Engineer: A loop aspartate stands out in the largely nonpolar site on our target, a WYL domain-containing protein from Planctomycetota.

The target reads: MSQATTHKRQAPSKSKRHQTPRQKLSLAMHDPDRWVCHITYQDRTGKRTTRLISPIRWAAKQRNLLALCISRGGPRQFTITGIESVELVKASDVLMGDSSVEEMGVTRHA

The starting minibinder reads: SEEEEEEEEEELERLARELARLKRNLNTRAGRLAFFRVLIRLMRLIIRMARYGRFERTKRENADFYRRIIQ

Modelled complex:
Amino acid sequence: MSQATTHKRQAPSKSKRHQTPRQKLSLAMHDPDRWVCHITYQDRTGKRTTRLISPIRWAAKQRNLLALCISRGGPRQFTITGIESVELVKASDVLMGDSSVEEMGVTRHA
Amino acid sequence: SEEEEEEEEEELERLARELARLKRNLNTRAGRLAFFRVLIRLMRLIIRMARYGRFERTKRENADFYRRIIQ
Repeated sequence: MSQATTHKRQAPSKSKRHQTPRQKLSLAMHDPDRWVCHITYQDRTGKRTTRLISPIRWAAKQRNLLALCISRGGPRQFTITGIESVELVKASDVLMGDSSVEEMGVTRHA
Repeated sequence: SEEEEEEEEEELERLARELARLKRNLNTRAGRLAFFRVLIRLMRLIIRMARYGRFERTKRENADFYRRIIQ
């Protein structure tokens, strides 16, 4: 983690200035009622995807992140080096689209 | 440990009952938000109870199991 580079970029933070990607993941991990994360993830083949996740814990000596993938409704491990960006998203903002609730199967019964 | 597993199972049941109760009130934004929060807590707990990240189970097998639980 390079703290010297955070002052050169527009990272959102508690004060909107100094949160690193790891700090954002940790915040959502410990306050899942309030925060989830949108991440951009590049896999081993170079394919870039966007995922909505709730971080659960660090794994593999902090090389990996175990998370709930909200879009798929199941667990996933992400290699930390493949996570290119992290955006904190309020849970209330996720519901603006209703598709997250639908993807978790709530509306399938109705 | 056994005690920890019992506590997790009790919490799982509590969250599942709360989720079922909240499912009746999805007409309001507040109800949908409460449901979402409980659903996230429930799914995170299931994942922790299954101890993902320590072995090579397939992601599909685990996702299928969790989808059945949350319906």

Analyst: All structures and binding outcomes here are computed, not measured.

Engineer: The first step is I47L. On the binder's second helix, Ile47 packs against target Ile56, Leu66, Leu68 and Pro75. How is binding affected?

Analyst: Predicted binding is severely impaired, and no reliable pose emerges. Leucine is equally greasy but branches differently, so this patch probably selects for shape.

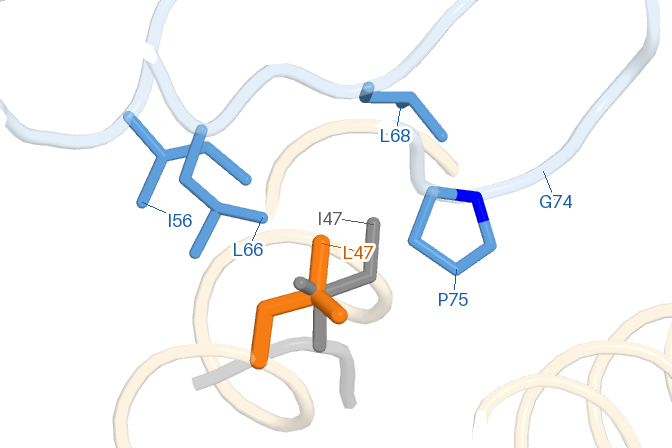
I47L near target Ile56, Leu66, Leu68 and Pro75, with the old side chain gray, the new one orange and target residues blue. Here and below, any dashes link polar atoms that lie close in one sampled model; a bond that most other predictions lack is treated as absent in the text.

Engineer: Binder Arg44, on the same helix, hydrogen-bonds to target Ser54 and the backbones of Met29 and Pro55, and touches Pro32, Ile56 and Leu68. Does R44K gain or lose affinity?

Analyst: It likely loses a great deal, and the placement becomes uncertain. Lysine keeps the charge but presumably cannot replace arginine's broad array of hydrogen-bond donors.

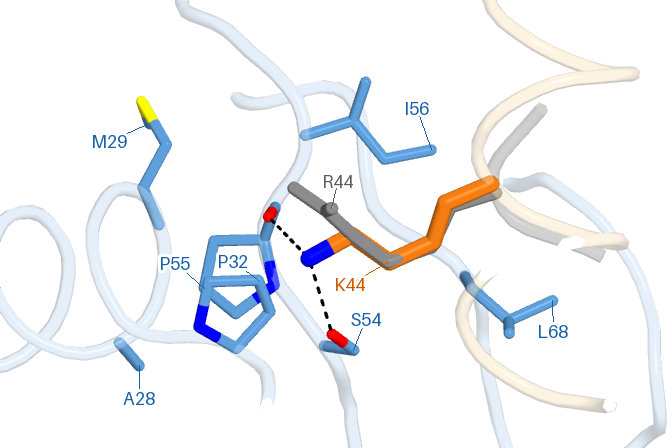
R44K near target Met29, Ser54 and Pro55.

Engineer: Do K23R and F36Y together strengthen binding? Binder Lys23, in the first helix, has no lasting contact; Phe36, in the second, meets target Ile70, Ala91, Val94 and Met104.

Analyst: No, predicted binding weakens. Arg23 stays free, Tyr36 trades Met104 for Leu95, and binder Arg44 and Arg48 lose packing. The hydroxyl may suit these nonpolar surroundings poorly, but neither swap is isolated.

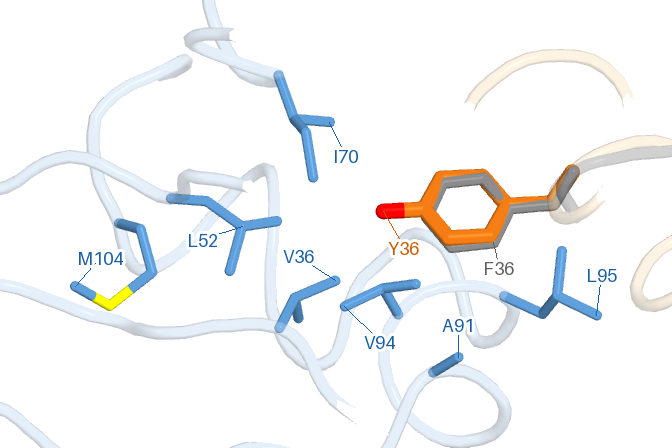
F36Y near target Ile70, Ala91, Val94, Leu95 and Met104.

Engineer: Characterise F35L. Phe35, in the binder's second helix, makes no regular target contact.

Analyst: Predicted binding is about unchanged. Leucine also stays clear, so the ring seems dispensable. The parent sequence, our best so far, remains the starting design.

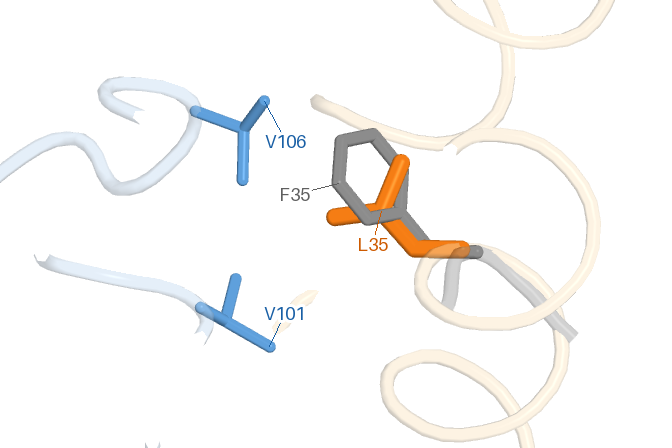
F35L near target Val101 and Val106.

Engineer: Assess R32W, where the binder's second-helix arginine only grazes target Leu95.

Analyst: It likely loses much affinity, with no dependable complex. That faint contact explains little, though a bulky, rigid ring might crowd the target.

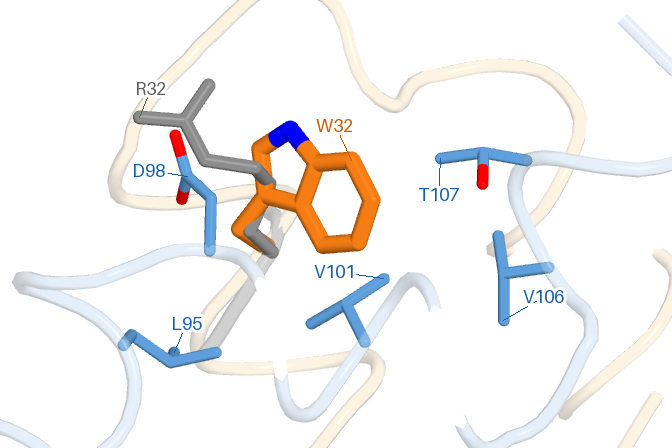
R32W laid onto the earlier pose, near target Leu95, Asp98 and Val101.

Engineer: Next door, binder Leu33 rests on target Ala91, Ser92 and Leu95. Does L33Y strengthen binding?

Analyst: No, it is modelled as far weaker. Tyrosine exchanges Ala91 for Met96 and the binder shifts. Its Arg29 gains a hydrogen bond, but Phe36 leaves target Ile70, Ala91 and Val94, and binder Arg51 approaches the like-charged target Arg57. The ring is probably too large here.

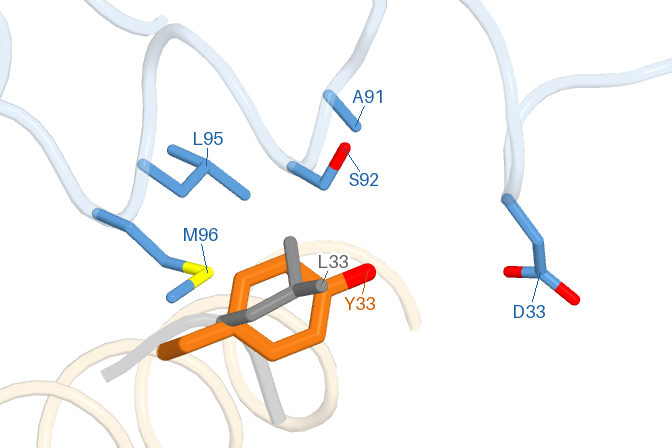
L33Y near target Ala91, Ser92, Leu95 and Met96.

Engineer: What about R37L with Y66F? Binder Arg37 packs on that loop aspartate, target Asp33, and hydrogen-bonds to its backbone. Tyr66, in the binder's third helix, brushes target Gly73 and Pro75.

Analyst: Predicted binding improves, and both swaps enter the parent sequence. The pose shifts: Leu37 keeps the packing without the hydrogen bond, Phe66 settles on target Ile70 and Gly73, and binder Ile70 reaches target Val94. Better nonpolar burial may be responsible, though the credit cannot be divided.

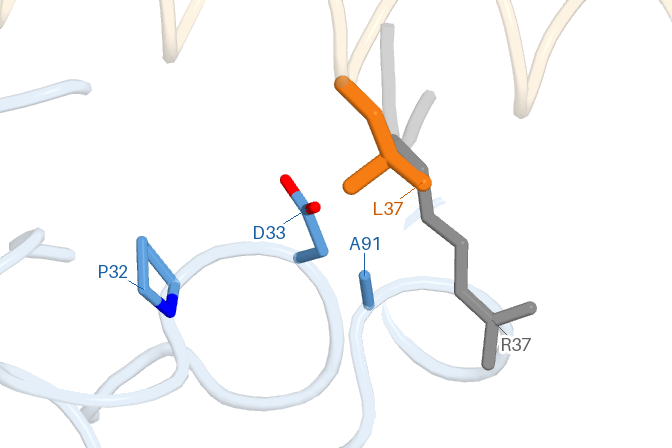
R37L near target Pro32, Asp33 and Ala91.

Engineer: Is R29Y with R44V likely to gain affinity? Binder Arg29, in the second helix, hydrogen-bonds to the backbone of target Ser92, while Arg44 still bonds to Met29, Ser54 and Pro55.

Analyst: A large loss is predicted, with no convincing pose. Valine's side chain cannot hydrogen-bond, which fits the lysine result, but R29Y may contribute too.

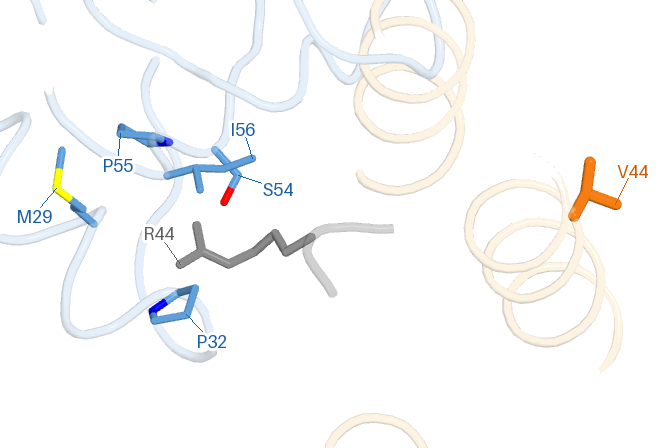
R44V laid onto the earlier pose, near target Met29, Ser54 and Pro55.

Engineer: Binder Met43, midway along the second helix, lies against target Leu68 and Gly73. Does M43S strengthen binding?

Analyst: No, computed binding weakens. Serine retains only Leu68, and being short and polar, it probably fills the space poorly.

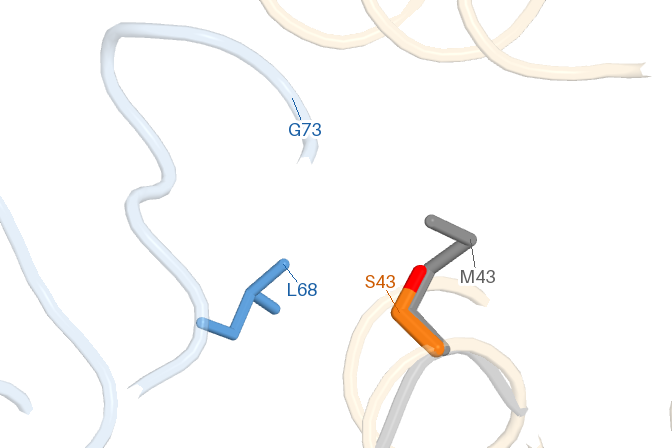
M43S near target Leu68 and Gly73.

Engineer: Characterise R48E. Late in that helix, binder Arg48 packs on target Ile56, close to the positive Arg57.

Analyst: Predicted binding is badly impaired, and no trustworthy arrangement appears. Reversing the charge might have relieved repulsion, so arginine's long reach across Ile56 may matter more.

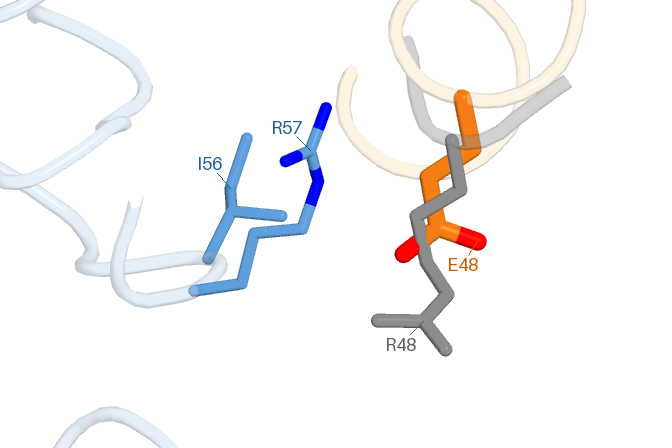
R48E near target Ile56 and Arg57.

Engineer: Assess A50G, in the binder loop after the second helix, where alanine has no consistent target contact.

Analyst: It likely gains affinity and joins the parent sequence. Glycine adds no contact, and binder Phe36 loses target Val94, so contacts don't explain it. Perhaps the loop turns more easily.

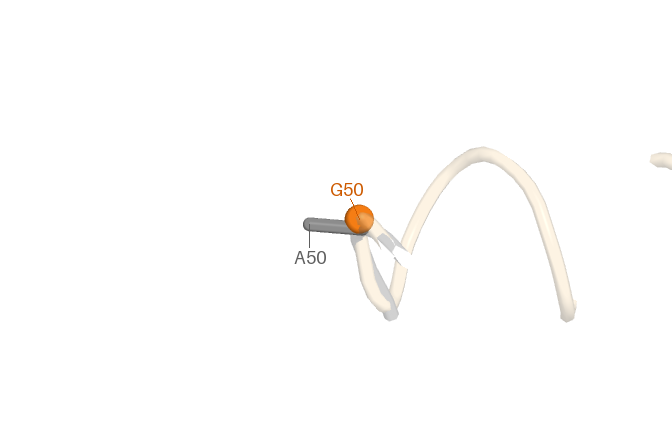
A50G, with no target residue close enough to draw.

Engineer: Binder Phe36 now touches target Ile70 and Leu95. Does F36I strengthen binding?

Analyst: No, predicted binding stays about the same, and Phe36 is retained. Isoleucine keeps only Leu95, suggesting that a smaller nonpolar side chain can suffice.

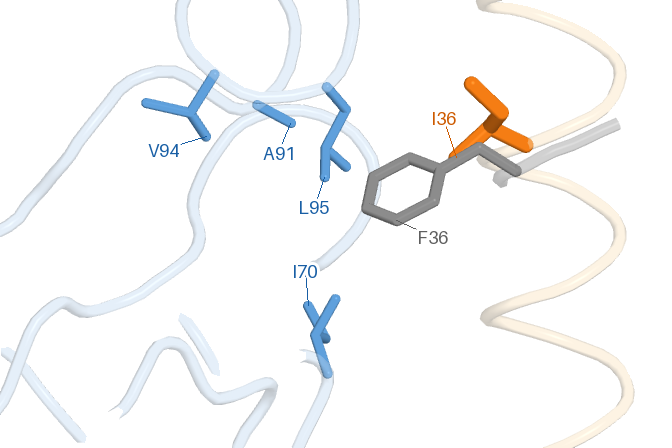
F36I near target Ile70 and Leu95.

Engineer: How does K59D fare? Lys59, in the binder's third helix, just skims target Arg72 and Gly73.

Analyst: Improved binding is predicted, so the parent sequence takes it up. Aspartate packs on Gly73. A negative charge plausibly sits better near Arg72, although no salt bridge appears.

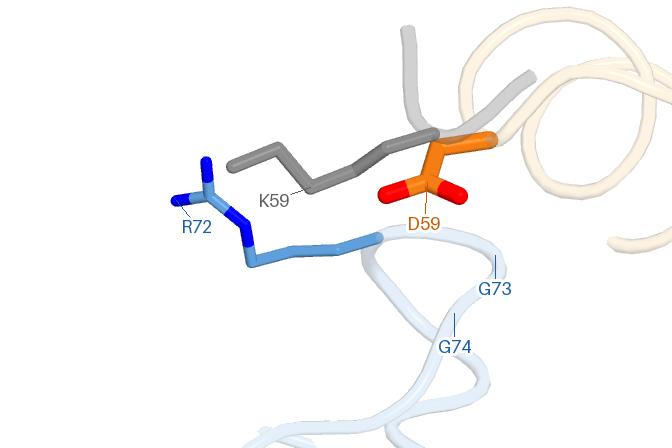
K59D near target Arg72, Gly73 and Gly74.

Engineer: Assess N25E with M43S. Binder Asn25 is a loop residue without a stable target contact, and Met43 now touches only target Leu68.

Analyst: The pair likely loses affinity. Glu25 stays free and Ser43 keeps Leu68, but target Gly73 loses packing from binder Asp59 and a hydrogen bond from binder Asn62. That resembles the earlier serine result, though N25E could share responsibility.

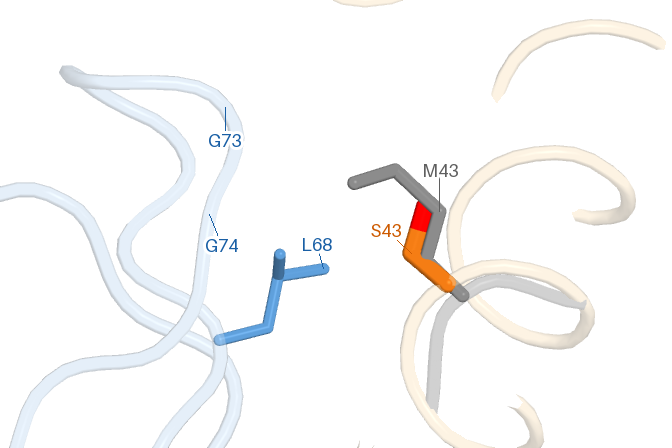
M43S near target Leu68, Gly73 and Gly74.

Engineer: Do L42A and E56G strengthen binding? Neither binder Leu42, in the second helix, nor Glu56, in the following loop, steadily touches the target.

Analyst: No, modelled binding weakens. The replacements make no contacts either. Lost support within the binder is a possible cause, from either swap.

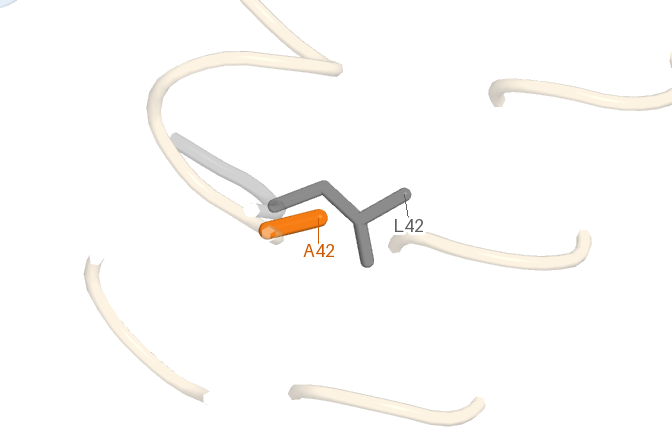
L42A, with no target residue close enough to draw.

Engineer: Characterise M43S alone in the current parent sequence, with methionine against target Leu68.

Analyst: Predicted binding is impaired. Serine still reaches Leu68, but the pose moves. Binder Ile70 gains target Leu52, Ile70 and Ser71, while binder Asp59 and Asn62 let go of target Gly73. Methionine's bulk seems to help seat the binder against that loop.

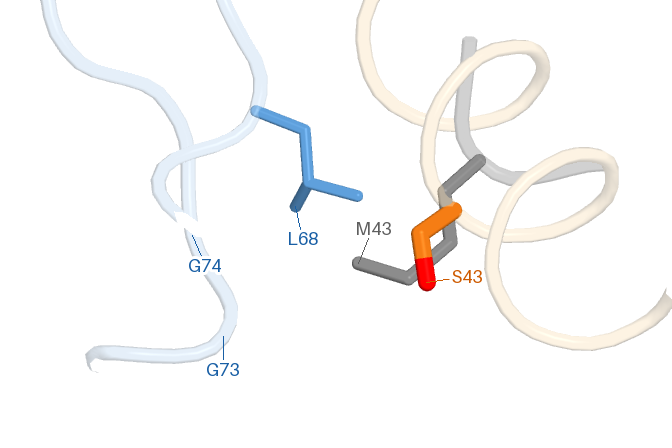
M43S alone, near target Leu68, Gly73 and Gly74.

Engineer: Does L42A with R60E gain or lose affinity? Like Leu42, Arg60 in the binder's third helix has no persistent target contact.

Analyst: It likely loses affinity. Both new residues stay off the target, so contacts offer no explanation. L42A recurs in two weaker pairs, hinting at a structural role for leucine without isolating it.

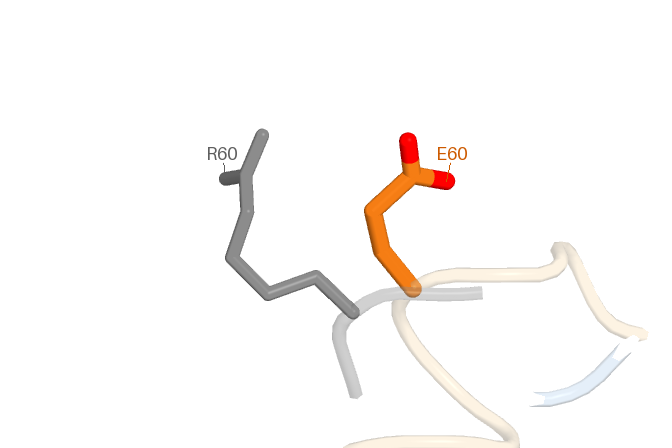
R60E, with no target residue close enough to draw.

Engineer: Which design is best overall?

Analyst: The one carrying R37L, A50G, K59D and Y66F, which has a confidently modelled interface and is predicted to bind far better than the start.

Its sequence is: SEEEEEEEEEELERLARELARLKRNLNTRAGRLAFFLVLIRLMRLIIRMGRYGRFERTDRENADFFRRIIQ

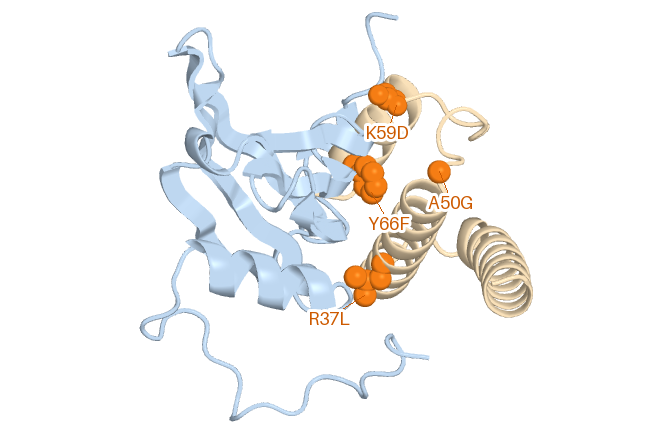
The whole final complex, with the target pale blue, the binder pale orange and the side chains that differ from the start as orange spheres.

Engineer: What does this target want from a binder?

Analyst: The predictions favor a second helix with arginine at 44, bonding to target Met29, Ser54 and Pro55, and isoleucine at 47, fitting Ile56, Leu66, Leu68 and Pro75. Around these, they favor leucine at binder position 33, methionine at 43, arginine at 48 and phenylalanine or isoleucine at 36. Binder Ile40 packs on target Leu68 and Arg41 forms a salt bridge with target Asp33, though neither is varied.

They also favor binder Leu37 and Phe66 as a pair, glycine at 50, and aspartate at 59 beside the target's Arg72 and Gly73. They disfavor large rings at binder positions 32 and 33, serine at 43, glutamate at 48 and even conservative swaps at 44 and 47. Trimming residues away from the interface, such as binder Leu42, also calls for caution.